Worked steps in binder design against Glutathione S-transferase T2

The target is the C-terminal domain of Glutathione S-transferase T2 from Arabidopsis thaliana, and the binder is a 64-residue miniprotein.
Target sequence: DLSKRAKIHSVLDWHHTNLRPGASGYVLNSVLAPALGLPLNPKAAAEAENILTNSLSTLETFWLKGSAKFLLGGKQPSIADLSLVCELMQLQVLDDKDRLRLLSPHKKVEQWIESTRKATMPHSDEVHEVLFRAKDRF
Starting binder sequence: ESEALEELIEEFMRAIAGDEEIQEFLEALQEKAKSKDDDDDEEVIYLILLLFFPEYELISKVFS

Co-folded model of the target and the binder:
Amino acid sequence: DLSKRAKIHSVLDWHHTNLRPGASGYVLNSVLAPALGLPLNPKAAAEAENILTNSLSTLETFWLKGSAKFLLGGKQPSIADLSLVCELMQLQVLDDKDRLRLLSPHKKVEQWIESTRKATMPHSDEVHEVLFRAKDRF
Amino acid sequence: ESEALEELIEEFMRAIAGDEEIQEFLEALQEKAKSKDDDDDEEVIYLILLLFFPEYELISKVFS
């Protein structure tokens, strides 16, 4: 119990200092800034991609190591799983080729995203509808 | 509306405290929304900000 709470805090801290700057940073600089006519920052986009790629590797090899379906080893996702999956779902606004390029090297991450989506249906689809609506606008 | 958009941005900025690049981007969005140079821009900005709050909604729906 205390061990699980400590792990949740560690994952959320890692999320905010690693995964979010990578995933959100890439989406902001690659899709949103151009779509809104904001100043382009190719160095920031490249840096965010590097952070994202490193974060995906860490997620797959460290946070998701072993045979457990979810981060805390249970049969159900925790807040930590939902937090990280929602961050990665933002990649849905990328064109399909770019998203597949970034995610396809990380099969355990892809499997984990799908497992978490299924475990949280129908809420997952309801909440993420906005991403598909946003993609249609771009 | 403009007030709801500002509240959404502020809540998101509190959630991402410590990420200066995202905070700067959101501040630029706030300034663009205030200018009201184009109503279509406001709708696009609002829709984009909703992309950053699925985490809160999902956790709330699953663990309410």
Every structure and every binding outcome below is a computer prediction; nothing here has been measured.

Problem: The starting design is the current lead. Two mutations near the end of the binder's helix 3 are made together, K61Y and V62Q. The model gives no reliable placement for either old residue, so their contacts are unknown. Is the K61Y and V62Q variant predicted to be a stronger or weaker binder than the current lead?

Solution: Weaker, by prediction, so the current lead stays. The new Y61 and Q62 are not placed reliably either, so no contact can explain the result. One possible reason is that Q62 puts a polar side chain where V62 offered an apolar one, but the pair does not show which mutation matters.

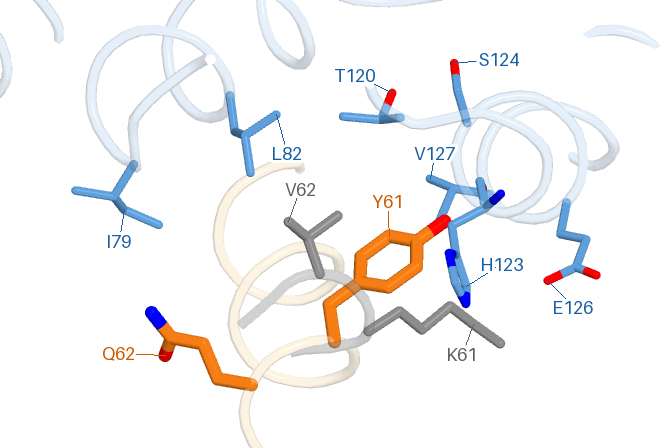
Close-up of K61Y and V62Q, with the old side chains gray, the new ones orange, and target residues I79, L82, T120, H123, S124, E126 and V127 blue. Here and below, any dashes link polar atoms that lie close in one sampled model; the text goes by what most predictions agree on, which may be fewer bonds.

Problem: From the same lead, F52L and F63W are made together, both in the binder's helix 3. Again, the old residues have no dependable contacts to report. Do these substitutions tend to improve or spoil predicted binding to the target?

Solution: They tend to spoil it, according to the prediction, and the current lead stays. L52 and W63 have no trustworthy placement. F52L trades an aromatic ring for a smaller side chain and F63W enlarges one, but the contacts do not say whether either change is the cause.

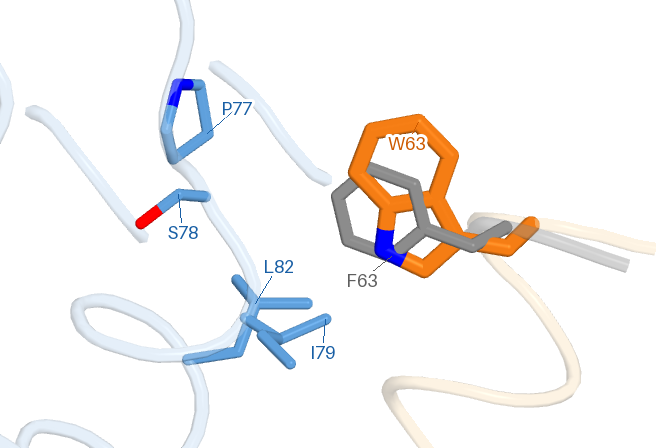
Close-up of F63W, with target residues P77, S78, I79 and L82.

Problem: The next step pairs L47I with P54V, both in the binder's helix 3. L47 and P54 still lack a reliable pose. What is the verdict on L47I and P54V?

Solution: Beneficial, and by a large predicted margin; this variant becomes the current lead. The model now places the binder with confidence. I47 rests against the target's R133, A134, R137 and F138, while V54 makes only light contact with C86, Q90, V127, H128 and V130. A likely contributor is the loss of proline, which tends to disturb a helix, though the two mutations are not separated.

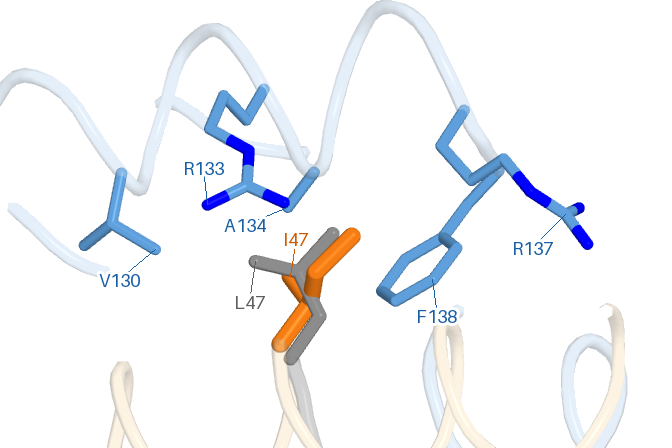
Close-up of L47I, with target residues V130, R133, A134, R137 and F138.

Problem: Now I16Y, in the binder's helix 1, is combined with L29A, in helix 2. I16 has no lasting contact with the target, and L29 lies against the target's L36. True or false: I16Y and L29A together would boost the binder's predicted affinity.

Solution: True; predicted affinity goes up, and the variant becomes the current lead. Y16 grazes the target's R20, and A29 keeps only a slight touch on L36. Elsewhere, the binder's I45 gains contact with L36, but I22 loses R20 and the backbone of D40 loses its hydrogen bond to R137. These mixed changes do not account for the gain, nor do they show which mutation brings it.

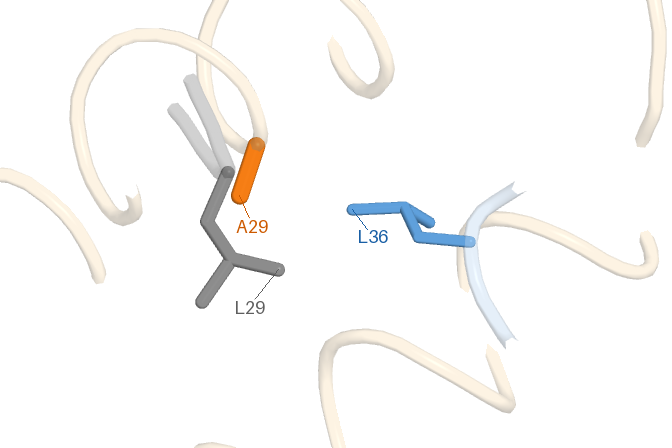
Close-up of L29A, with target residue L36.

Problem: L51Y and E55T are made together in the binder's helix 3. L51 sits among the target's V93, V130, L131 and A134, and its backbone hydrogen-bonds to Q90. E55 forms a salt bridge with R20 and a hydrogen bond with S83, although the target's E87, of like charge, is close. Would this variant be preferred over the current lead for engaging the target?

Solution: No; the current lead is predicted to bind far better, and it stays. The model loses its reliable pose for both new residues, so their contacts cannot be read. The pair puts a bulkier, partly polar side chain at an apolar site and removes a charge that faced R20. Either could plausibly hurt.

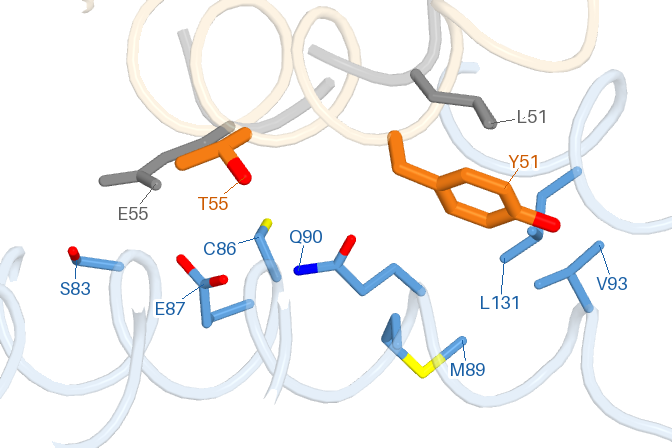
Close-up of L51Y and E55T, with target residues S83, C86, E87, M89, Q90, V93 and L131.

Problem: E55D and E57Q come next. In the current lead, the binder's E55 bridges to the target's R20 and hydrogen-bonds to S83, while E57 lies against V127. Is the E55D and E57Q variant predicted to be a stronger or weaker binder than the current lead?

Solution: Weaker, by prediction, so the current lead stays. D55 keeps contact with C86 but loses both R20 and S83; Q57 still rests on V127. Aspartate has the same charge as glutamate but is shorter, which may explain the lost partners. Some contacts with L32 and L36 also disappear, so the pair is not fully explained by position 55.

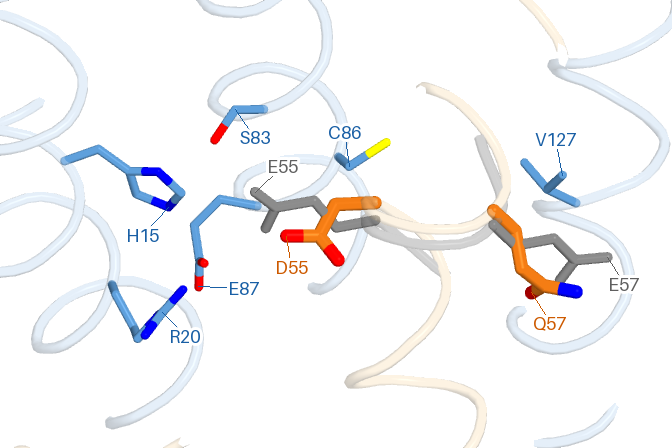
Close-up of E55D and E57Q, with target residues H15, R20, S83, C86, E87 and V127.

Problem: L58M and V62Y are made together. The binder's L58 nestles against the target's L82, C86, H123, S124 and V127, and V62 against L82, T120 and H123. Do these substitutions tend to improve or spoil predicted binding?

Solution: They seem to do neither, so the current lead stays. M58 keeps all of L58's contacts and adds T120. Y62 keeps L82 and T120, gives up H123 and reaches P77. A likely reason for the level result is that both new side chains can still cover this largely apolar patch.

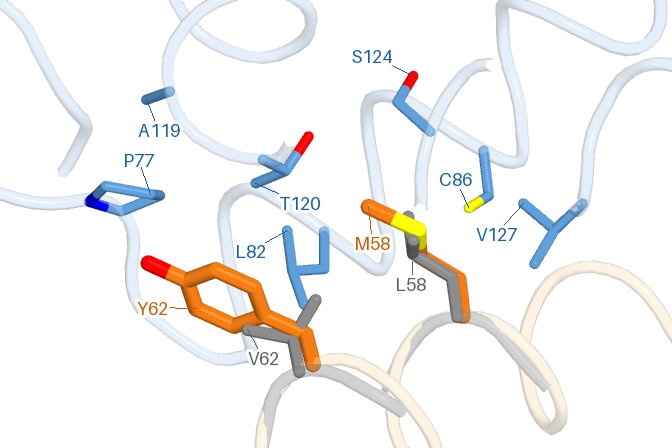
Close-up of L58M and V62Y, with target residues P77, L82, C86, A119, T120, S124 and V127.

Problem: E55H and L58Y are paired. The old E55 has its salt bridge to the target's R20 and hydrogen bond to S83; the old L58 fills the space around L82, C86, H123, S124 and V127. What is the verdict on E55H and L58Y?

Solution: Detrimental, with a large predicted loss; the current lead stays. H55 keeps S83 and C86 but not the salt bridge. Y58 gains a hydrogen bond to T120 and contact with H128, yet loses H123. Elsewhere, L51 gives up its backbone hydrogen bond to Q90. Losing the negative charge opposite R20 is one plausible cause, but the pair leaves the blame shared.

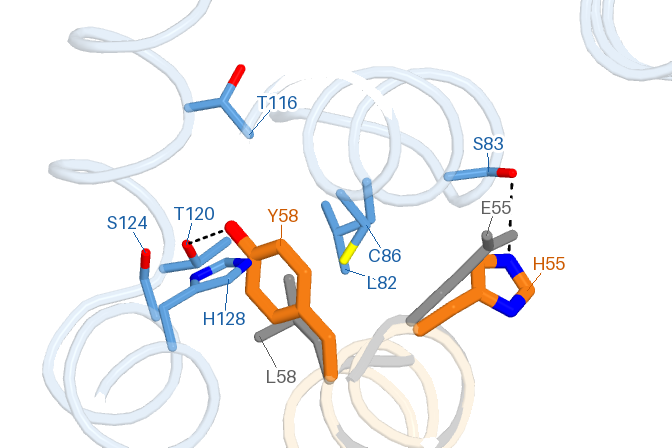
Close-up of L58Y and E55H, with target residues L82, S83, C86, T116, T120, S124 and H128.

Problem: L51E and L58A strike two leucines of the binder's helix 3. L51 touches the target's V93, V130, L131 and A134, and L58 touches L82, C86, H123, S124 and V127. True or false: this pair would boost the binder's predicted affinity.

Solution: False; predicted affinity goes down, and by a lot. The current lead stays. Neither E51 nor A58 has a dependable pose. The likely reason is a charge placed among apolar residues, a leucine cut down to a small alanine, or both.

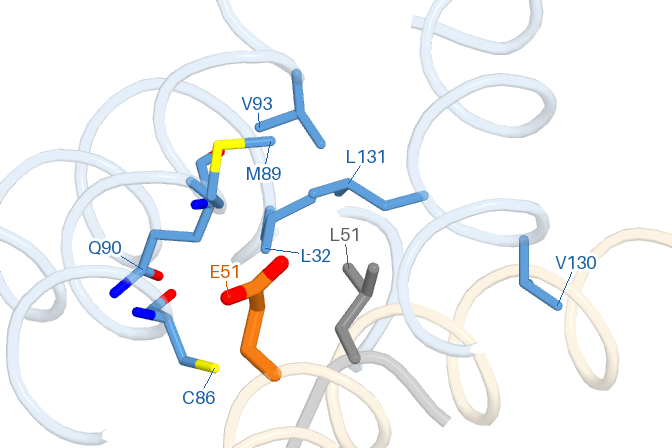
Close-up of L51E, with target residues L32, C86, M89, Q90, V93, V130 and L131.

Problem: F25M, in the binder's helix 2, is joined with E43W, in helix 3. F25 contacts the target's L28, L32, A33 and L38; E43 forms a salt bridge with R137. Would this variant be preferred over the current lead?

Solution: No; the current lead is predicted to bind far better, and it stays. The model offers no reliable pose for M25 or W43. The pair removes an aromatic ring from a greasy patch and a negative charge from beside an arginine, and either loss may contribute.

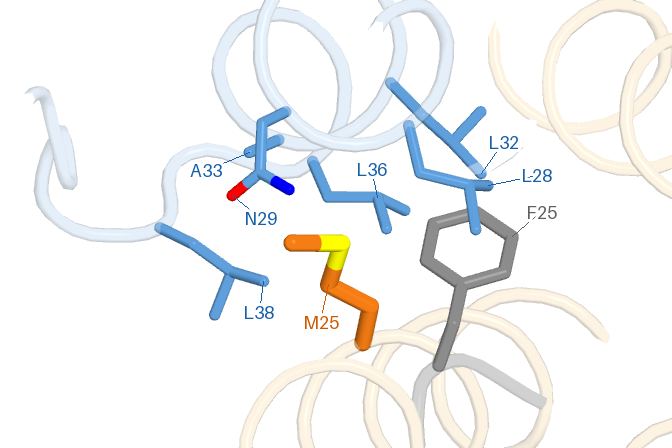
Close-up of F25M, with target residues L28, N29, L32, A33, L36 and L38.

Problem: A single mutation, V44D, is made in the binder's helix 3. V44 touches the target's A35, L36 and F138. Is the V44D variant predicted to be a stronger or weaker binder than the current lead?

Solution: Stronger, by prediction, and it becomes the current lead. D44 keeps A35 and F138, lets go of L36 and forms a salt bridge with R137. The new pairing of opposite charges probably helps. The contacts around the target's R20 also shift: the binder's D19 now bridges to it, while E55 no longer does.

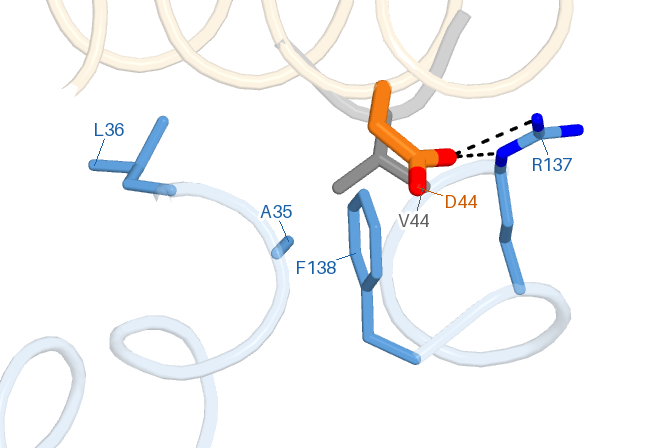
Close-up of V44D, with target residues A35, L36, R137 and F138.

Problem: D19Y, in a binder loop, is combined with L51V. D19 holds its salt bridge to the target's R20, and L51 has its apolar contacts plus the backbone hydrogen bond to Q90. Do these substitutions tend to improve or spoil predicted binding?

Solution: They tend to spoil it, by prediction, and the current lead stays. Y19 lies against R20 without a salt bridge, and V51 keeps only L131. Valine is smaller than leucine, which may explain its narrower reach, but the pair does not divide the loss between the two positions.

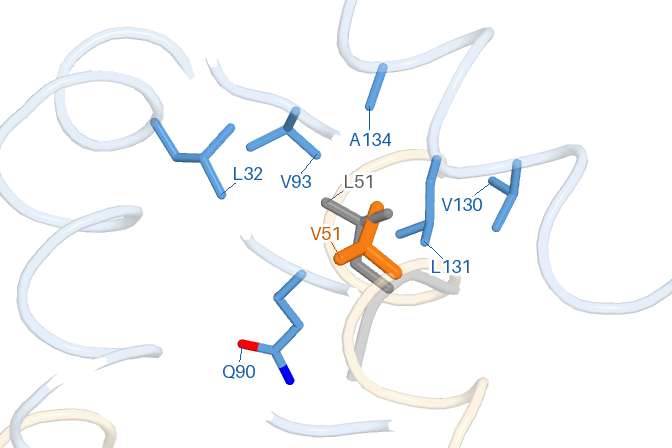
Close-up of L51V, with target residues L32, Q90, V93, V130, L131 and A134.

Problem: L58M and V62Y return together, now on the lead that carries D44. L58 and V62 touch the same target residues as when this pair was first made. What is the verdict?

Solution: Neutral, by prediction; the current lead stays. M58 again adds T120, and Y62 again trades H123 for P77. The binder's K61 also gains a salt bridge with the target's E126, with no visible benefit. The likely reading is as before: these side chains cover the patch about equally well.

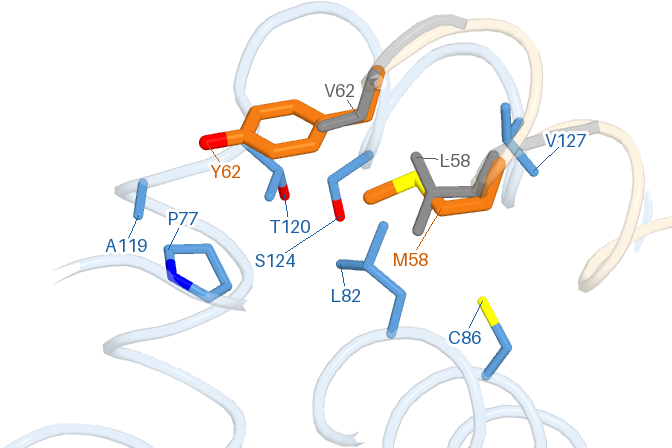
Close-up of L58M and V62Y on the later lead, with target residues P77, L82, C86, A119, T120, S124 and V127.

Problem: D19Y is now made alone, removing the binder's salt bridge from D19 to the target's R20. True or false: D19Y would boost the binder's predicted affinity.

Solution: False; predicted affinity goes down, by a large margin, and the current lead stays. Y19 still rests on R20, and E55 regains a salt bridge to that arginine, but I22 loses contact with it. The likely reason is that tyrosine brings no negative charge to answer R20, and the bridge from E55 does not make up for it.

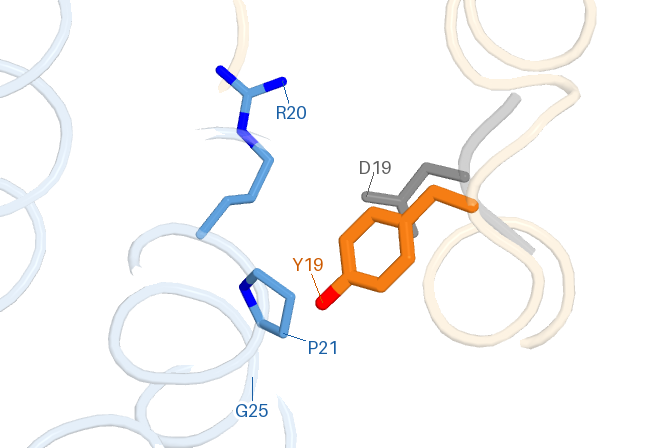
Close-up of D19Y, with target residues R20, P21 and G25.

Problem: A28I, in the binder's helix 2, is paired with L58M. A28 touches the target's L38, and L58 has its usual contacts around L82 and C86. Would this variant be preferred over the current lead?

Solution: No; the current lead is predicted to bind far better, and it stays. I28 keeps L38 and adds L36, while M58 gains T120 but loses H123. The contacts look nearly as full as before, so they do not explain the drop. L58M is neutral twice beside V62Y, which casts suspicion on the bulkier I28 without proving it.

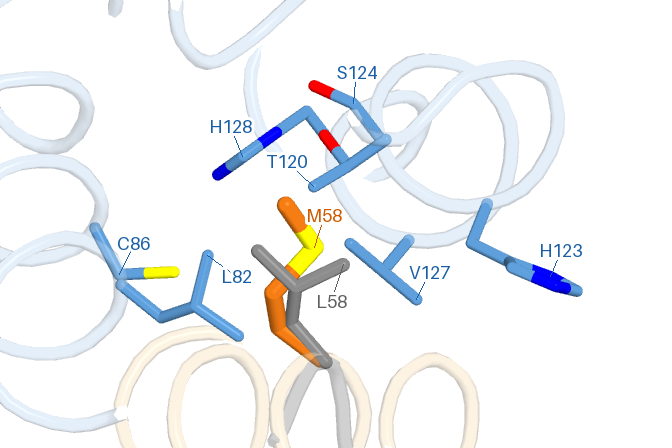
Close-up of L58M, with target residues L82, C86, T120, H123, S124, V127 and H128.

Problem: D19Y is joined with F52L. D19 bridges to the target's R20, and F52 rests on L28. Is this variant predicted to be a stronger or weaker binder than the current lead?

Solution: Weaker, by prediction, so the current lead stays. Y19 now leans on the target's H16 instead of R20, and L52 has no lasting contact. E55 again bridges to R20, yet the variant still falls short. Loss of the charge at position 19 is a likely factor, as D19Y alone also lowers the prediction; the share due to F52L is unknown.

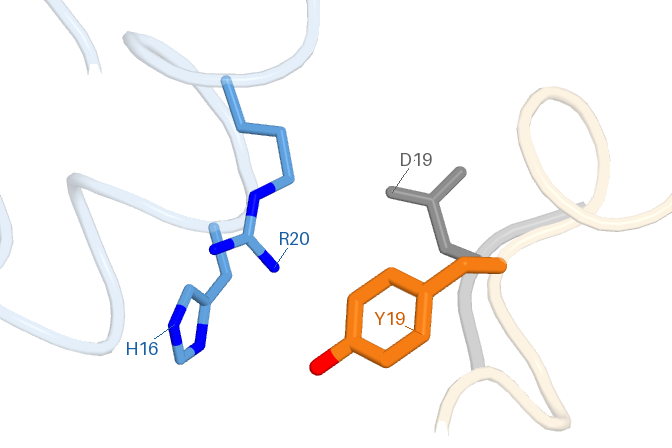
Close-up of D19Y, with target residues H16 and R20.

The best design overall is the one carrying L47I, P54V, I16Y, L29A and V44D, predicted to be far better than the start.
Final binder sequence: ESEALEELIEEFMRAYAGDEEIQEFLEAAQEKAKSKDDDDDEEDIYIILLLFFVEYELISKVFS

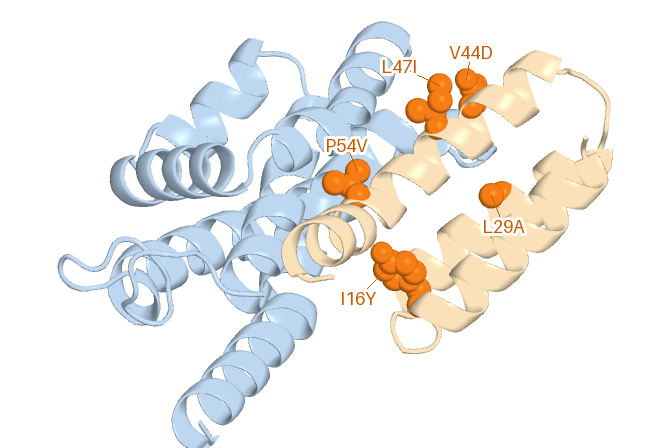
The whole final complex, with the target pale blue, the binder pale orange, and the side chains that differ from the start shown as orange spheres.

What does this target want from a binder? The predictions favor a long apolar stripe on the binder's helix 3. I47, L51, V54, L58, I59, V62 and F63 cover a surface that includes the target's L82, C86, V127, V130, L131 and A134. Position 51 looks best as leucine: tyrosine, glutamate and valine all come with losses, though always beside a second mutation. Position 58 seems to accept methionine, at least alongside V62Y, whereas variants with tyrosine or alanine there fall far behind, again in pairs. On helix 2, F25 covers L28, A33, L36 and L38, and small A28 is the safer choice, though neither position is tested alone.

Around this stripe, the predictions favor acidic side chains facing the target's arginines. D19 answers R20, and its replacement by tyrosine lowers the prediction every time, including when made alone. E43 and D44 answer R137, and the gain from V44D is the clearest single improvement. Glutamate at position 55 is also worth keeping, since aspartate, threonine and histidine all appear in weaker variants, even if partners share the blame. The things to avoid are charge within the apolar stripe, loss of acids beside the arginines, and the assumption that more contacts alone mean a better predicted binder.